A minibinder and its mutants against an archaeal Toprim domain-containing protein

The binder covered a patch of an archaeal Toprim domain-containing protein where a loop bearing arginine and tryptophan lay beside the hydrophobic side chains of a helix, with lysines and glutamates nearby. All structures and outcomes here were computed, and none was confirmed by experiment.

Target sequence: MHSKGRANGSNDPNKRFMLAGQSIGDERRRNRELNCPILVEGKRDKIALESLGFTGTIEVLNRGWNIERVVTLLFEVYGTRNKIDGGAVISVLMDWDRTGGRLQRRIVDLFESFDMKVSQETRTVLMKALKPETRVVESLKGLGYALLPYIEDYDSEI

Starting binder sequence: MSLTPEERERNARMARFILENTPEDLLQMLRDYENNPDYDPDDLAEVIDFILRIAEARAKKVAELQ

Structure prediction before any mutation:
Amino acid sequence: MHSKGRANGSNDPNKRFMLAGQSIGDERRRNRELNCPILVEGKRDKIALESLGFTGTIEVLNRGWNIERVVTLLFEVYGTRNKIDGGAVISVLMDWDRTGGRLQRRIVDLFESFDMKVSQETRTVLMKALKPETRVVESLKGLGYALLPYIEDYDSEI
Amino acid sequence: MSLTPEERERNARMARFILENTPEDLLQMLRDYENNPDYDPDDLAEVIDFILRIAEARAKKVAELQ
């Protein structure tokens, strides 16, 4: 069954990039203002977020260490709740391909076993809005031209 | 731009506390990272910072428990 030529608001590329950019902007604001770290898989993912203007802590999972150990150590550093607002203590942003989804679930389950409040809000939005363009965090760097206007509009210094 | 005597003494106390209280597991993590086939010397400072933040968190918890 094909519905070619019928577009609703959820399929509009401009709306999809607006939703993605707004979610990234909100995450960027929380990362800066609430000192809420965001956990990504690797260094290239961290570089992608930095290219989108993130200035707070970005934690990197994959440095050759056991995942359960990394999660335990992050619990030791951050505790269970954000110290400023009592909200999510860490945001988890793994890729949204099949392998990334399994990794996301595993990490979130581990964090929650320590009673850590975690955020997946930005990942959920990116998966829905940007799956046609990318399924990996590191590729967000190449989408910065399209995303940054919406990010800056949402996370404005005005 | 030299540290004051008080600042030097504080830094020395902190360094000694960290060395005396860094568990072997954290030192092993640093060795494991340095032996990682994907080792990136430009990332080493961030790895060391992460390990030190863990050591500081543990030290704070010990001090609070008295």

On the binder's first helix, Met29 and Tyr33 lay against target Trp65. On its second helix, Val47, Phe50 and Ile54 stretched from that tryptophan to target Leu73, Leu74 and Val77, while Asp43, Glu46, Arg53 and Arg58 formed salt bridges with the target. Each mutant was made from the best design so far, called the template, and compared with it.

The first mutant had isoleucine in place of Phe50 and asparagine in place of Ala57. On the binder's second helix, Phe50 had rested against target Trp65, Leu73 and Leu74, while Ala57 had only grazed Glu76 and Val77. This mutant was predicted to bind far less avidly than the template. Its placement on the target was uncertain. Losing the broad aromatic ring may have hurt, but the effects of the two mutations could not be separated.

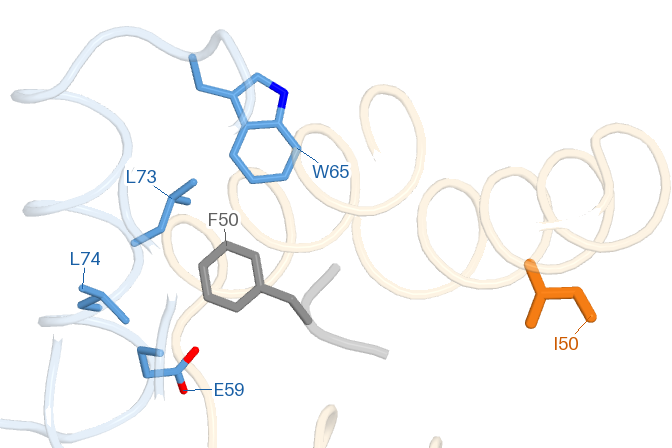
Isoleucine (orange) in place of Phe50 (gray), laid onto the template's pose, with target Glu59, Trp65, Leu73 and Leu74 in blue. Throughout, dashed lines are the polar contacts of just the one model drawn; the text goes by what most predictions agree on, which may be fewer bonds.

Next came glutamine in place of Asp32 and tyrosine in place of Val47. Binder Asp32 had brushed target Trp65, and Val47 had nestled against Arg63 and Trp65. Predicted binding was far worse than the template's. No reliable complex emerged. Tyrosine may have been too bulky for the valine's space, although the glutamine could also have contributed.

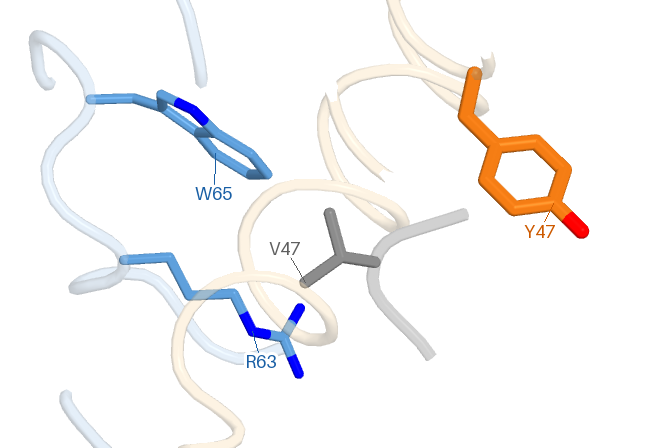
Tyrosine in place of Val47, overlaid on the template's pose beside target Arg63 and Trp65.

Leucine in place of Ile54 altered a second-helix residue that had touched target Leu73 and Val77. With the template as the baseline, the mutation lowered predicted affinity. The new contacts could not be assigned with confidence. Leucine has the same volume as isoleucine but branches farther from the backbone, so shape probably mattered here.

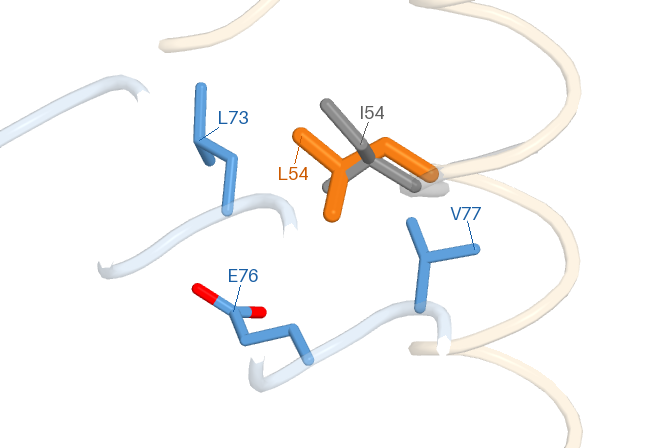
Leucine in place of Ile54, with target Leu73, Glu76 and Val77.

Glutamine in place of Tyr33 removed a first-helix ring that had lain against target Arg63 and Trp65. Set against the template, the mutant was modelled to bind more weakly. Its pose was unreliable, but a flexible amide plausibly offered the target loop less packing surface than a flat ring.

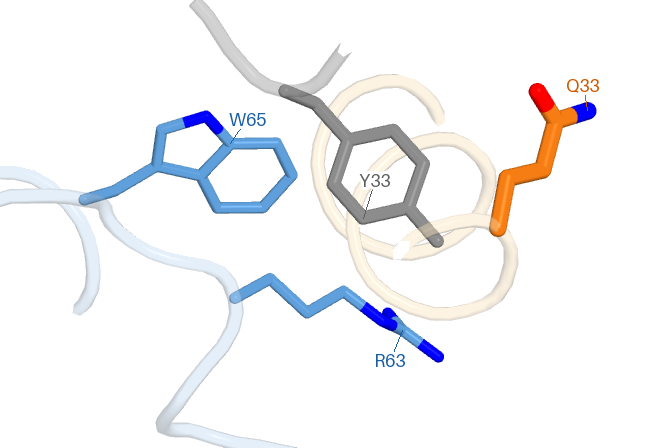
Glutamine in place of Tyr33, superimposed on the template's pose near target Arg63 and Trp65.

Tyrosine in place of Asp32 changed the neighbouring binder position, which had made only glancing contact with target Trp65. The mutant was expected to bind less avidly than the template. No dependable contacts were available to explain why, but an extra aromatic ring near the tryptophan was evidently not enough to help.

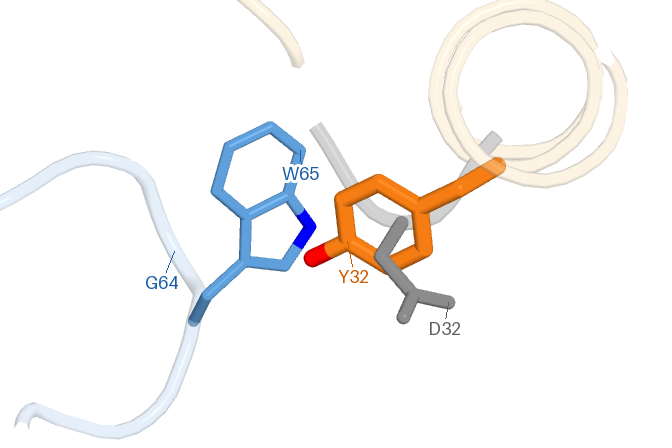
Tyrosine in place of Asp32, with target Gly64 and Trp65.

Tyrosine in place of Phe50 added a hydroxyl to the binder ring that had sat against target Trp65, Leu73 and Leu74. Computed binding was worse than that of the template. The bound arrangement was uncertain. A hydroxyl is costly to bury without a hydrogen-bond partner, which may have made it a poor match for this hydrophobic patch.

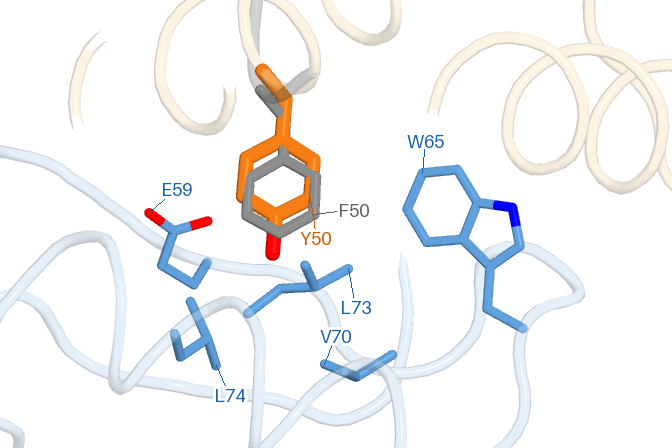
Tyrosine in place of Phe50, among target Glu59, Trp65, Val70, Leu73 and Leu74.

Another mutant combined tryptophan in place of Tyr33 with tryptophan in place of Asp43. The tyrosine had contacted target Arg63 and Trp65, and the aspartate had formed salt bridges with target Lys43 and Arg63. Relative to the template, the pair sharply lowered predicted affinity. The binder could not be placed reliably. Added bulk and lost charge, both beside Arg63, were plausible causes.

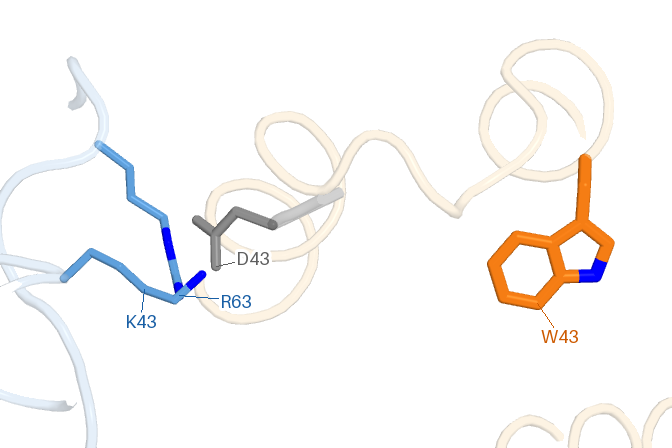
Tryptophan in place of Asp43, laid onto the template's pose by target Lys43 and Arg63.

Glutamine in place of Asp43, made alone, neutralized that same second-helix partner of target Lys43 and Arg63. Of mutant and template, the mutant was the weaker predicted binder. Its contacts remained unclear. An amide can form hydrogen bonds but no salt bridge, so the result suggested that negative charge was useful here.

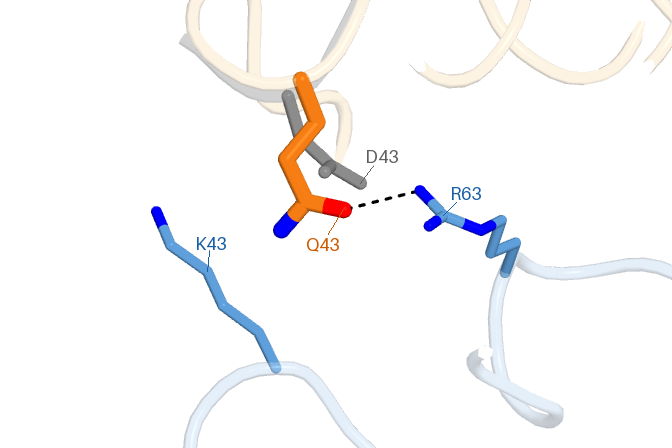
Glutamine in place of Asp43, with target Lys43 and Arg63.

Isoleucine in place of Phe50 was then paired with leucine in place of Ile54. The original residues had together covered target Trp65, Leu73, Leu74 and Val77. This mutant was predicted to bind much less avidly than the template. It had no trustworthy pose. Since the leucine alone had cost less, losing the phenylalanine probably added to the damage, even though its replacement was also hydrophobic.

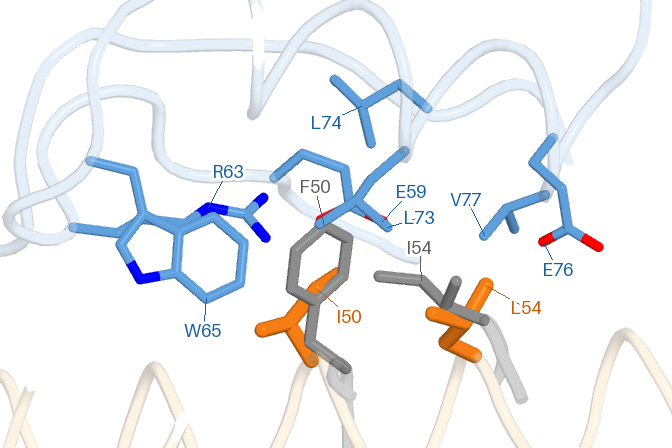
Isoleucine in place of Phe50 and leucine in place of Ile54, with target residues including Trp65, Leu73, Leu74 and Val77.

Threonine in place of Asp42 came with valine in place of Ile54, both on the second helix. The aspartate had skimmed target Lys43, and the isoleucine had leaned on target Leu73 and Val77. Predicted binding was better than the template's, and both mutations were carried forward. Each new residue kept its predecessor's contacts, leaving the gain without a clear source. Valine, unlike leucine, shares isoleucine's branching next to the backbone, which may have preserved the fit.

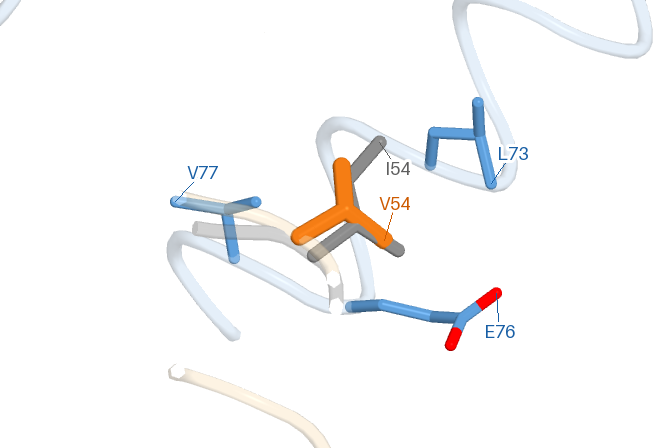
Valine in place of Ile54, with target Leu73, Glu76 and Val77.

Serine in place of Asn36 shortened a binder loop residue that, in the new template, had only lightly touched target Arg63 and Gly64. The mutation raised predicted affinity above that baseline and was kept. Serine itself made equally little contact, but binder Asp38 now settled against Arg63 and hydrogen-bonded to the backbone of Gly64. The smaller side chain may have let the two loops fit together more closely.

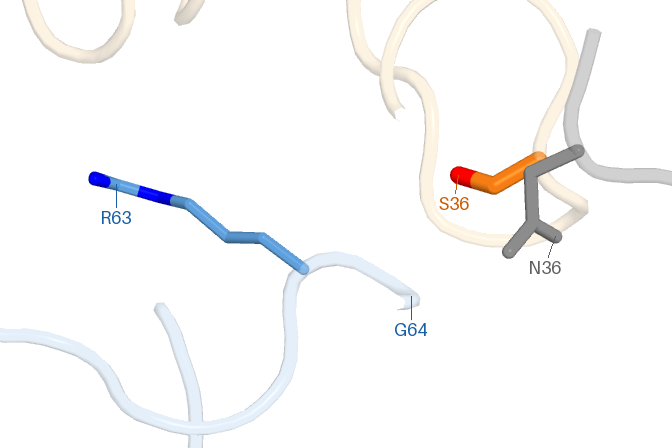
Serine in place of Asn36, with target Arg63 and Gly64.

Alanine in place of Tyr33 cut the side chain that had met target Arg63 and Trp65 down to a methyl group. Compared with the template, the mutant was computed to bind far more weakly. Alanine still reached Trp65 but not Arg63. Binder Val47 and Asp38 also lost their packing against Arg63, and the Asp38 hydrogen bond to target Gly64 disappeared. The ring therefore seemed to hold the arginine where other binder residues could use it.

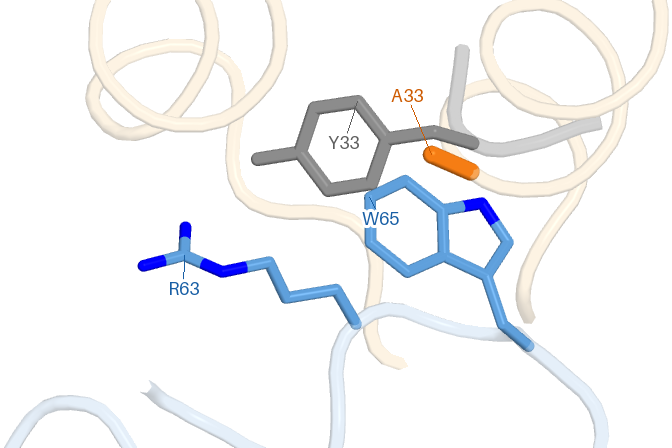
Alanine in place of Tyr33, with target Arg63 and Trp65.

Glutamate in place of Arg16 was combined with glycine in place of Asp43. Binder Arg16, on the first helix, had made no lasting target contact, whereas Asp43 had paired with target Lys43 and Arg63. The mutant was expected to bind less avidly than the template. Glu16 stayed clear of the target, and Gly43 scarcely reached Lys43. Binder Asp38 lost its hold on the target loop and Glu46 its salt bridge to Arg63, although Phe50 gained contact with target Glu59. Lost charge at position 43 would fit the earlier glutamine result, but glycine's flexibility or the other mutation might have shared the blame.

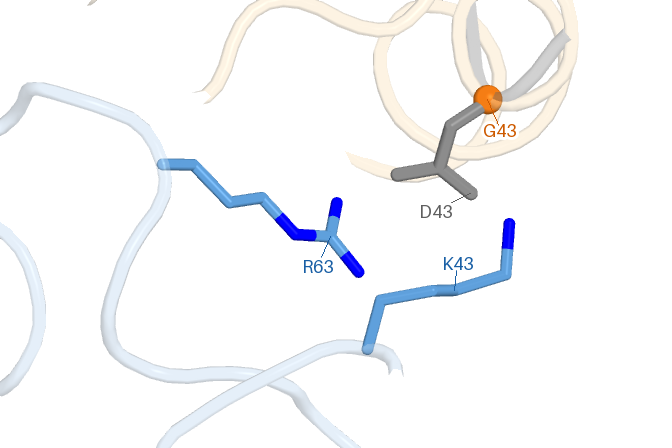
Glycine in place of Asp43, with target Lys43 and Arg63.

Arginine in place of Tyr33 put a positive charge where the ring had adjoined target Arg63 and Trp65. Modelled binding was worse than that of the template. The new arginine touched both residues and even hydrogen-bonded to the Arg63 backbone, but binder Asp38 lost its contacts with Arg63 and Gly64, and Glu46 its salt bridge to Arg63. The added bond apparently did not repay the disturbance around it.

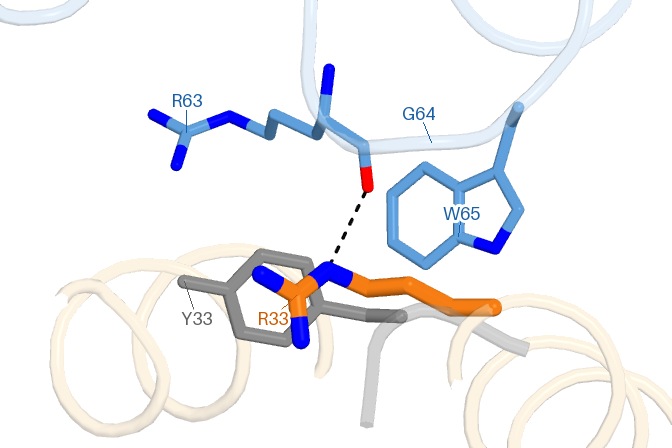
Arginine in place of Tyr33, with target Arg63, Gly64 and Trp65.

Leucine in place of Gln66 changed the binder's C-terminal residue, which had no persistent contact with the target. Against the template, it raised predicted affinity, and it was carried forward. The leucine also stayed off the interface. Elsewhere, binder Asp38 gained contact with target Asn62, and Phe50 with Glu59, while binder Met29, Tyr33 and Val54 lost their packing against target Arg69, Trp65 and Val77, respectively. These distant shifts did not clearly explain the gain.

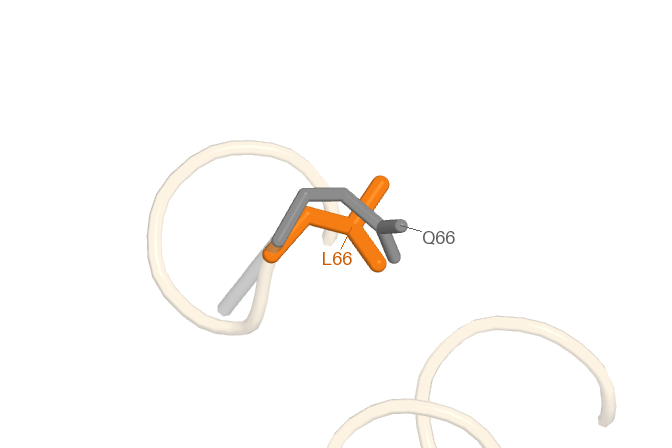
Leucine in place of Gln66, with no target residue near enough to be drawn.

Aspartate in place of Thr42 restored the starting residue at a position where threonine by now hydrogen-bonded to target Lys43. Between this mutant and the template, the mutant was predicted to bind more weakly. Despite its opposite charge, the aspartate hardly touched the lysine, so threonine probably offered better geometry. This isolated a benefit of Thr42, at least in this template, while that of Val54 remained untested on its own.

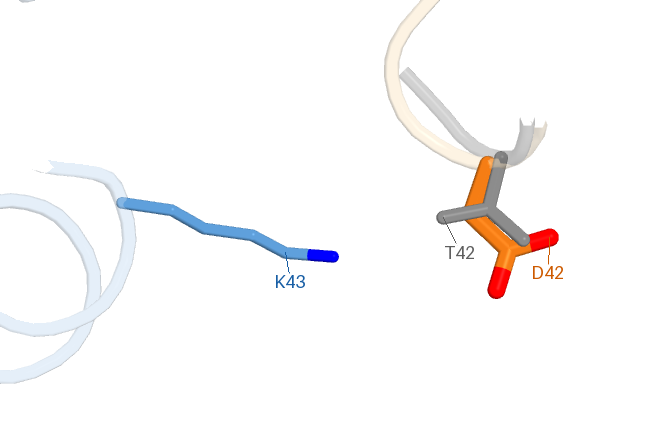
Aspartate in place of Thr42, with target Lys43.

Arginine in place of Leu27 altered a first-helix position with no regular partner on the target. The mutant was predicted to bind about as well as the template and was not kept. The arginine found no partner either. Binder Glu46 came near the like-charged target Glu50, with no evident net cost.

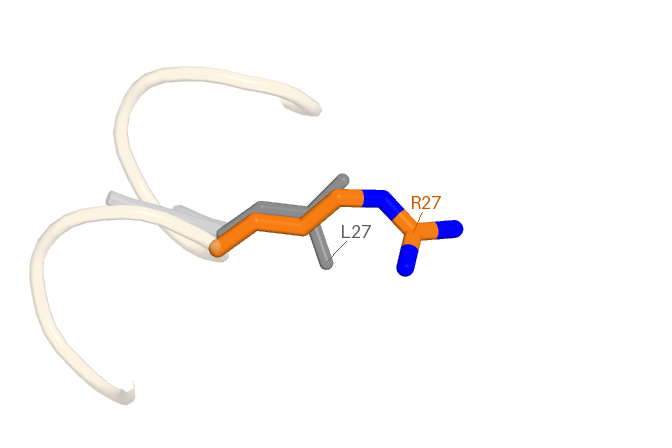
Arginine in place of Leu27, with no target residue within drawing distance.

Arginine in place of Glu24 reversed a charge on the first helix, at a residue that had not steadily engaged the target. Computed binding was on par with that of the template, which stayed unchanged. The arginine likewise made no lasting contact, which probably explained why its charge mattered so little.

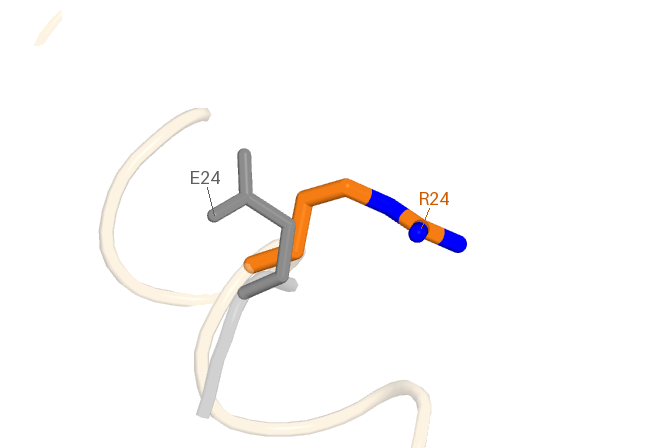
Arginine in place of Glu24, with no target residue close enough to show.

The best design overall carried serine in place of Asn36, threonine in place of Asp42, valine in place of Ile54 and leucine in place of Gln66. Its predicted binding was far better than that of the starting design, and its interface was modelled with confidence.

Final binder sequence: MSLTPEERERNARMARFILENTPEDLLQMLRDYENSPDYDPTDLAEVIDFILRVAEARAKKVAELL

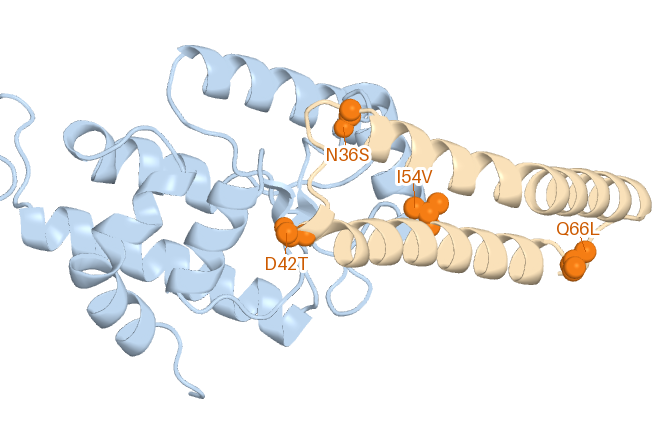
The whole final complex, with the target in pale blue, the binder in pale orange and the side chains that differ from the start as orange spheres.

For this target, the predictions favored a closely fitted hydrophobic core over its Trp65, Leu73 and Leu74, supplied by binder Met29, Val47, Phe50, Ile51 and Val54. Position 50 did best with phenylalanine, and position 54 with a side chain branched next to the backbone. Around target Arg63, they favored tyrosine at 33 and a small serine at 36, with Asp38 reaching the target loop. Target Lys43 was best met by negative charge at 43 and a hydrogen-bonding threonine at 42. Other salt bridges, not probed by mutation, joined binder Asp25 to target Arg69, Asp40 to Lys43, Glu46 to Lys46 and Arg63, Arg53 to Glu59, and Arg58 to Glu76.

The predictions argued against giving up the ring at binder position 33 or the charge at 43, against tyrosine at 32 or 50, and against leucine at 54. Isoleucine at 50 and bulkier aromatics at 33, 43 or 47 also fared poorly, though they were tried only in double mutants. Above all, the predictions favored side chains that preserved both the hydrophobic fit and the network of contacts around target Arg63.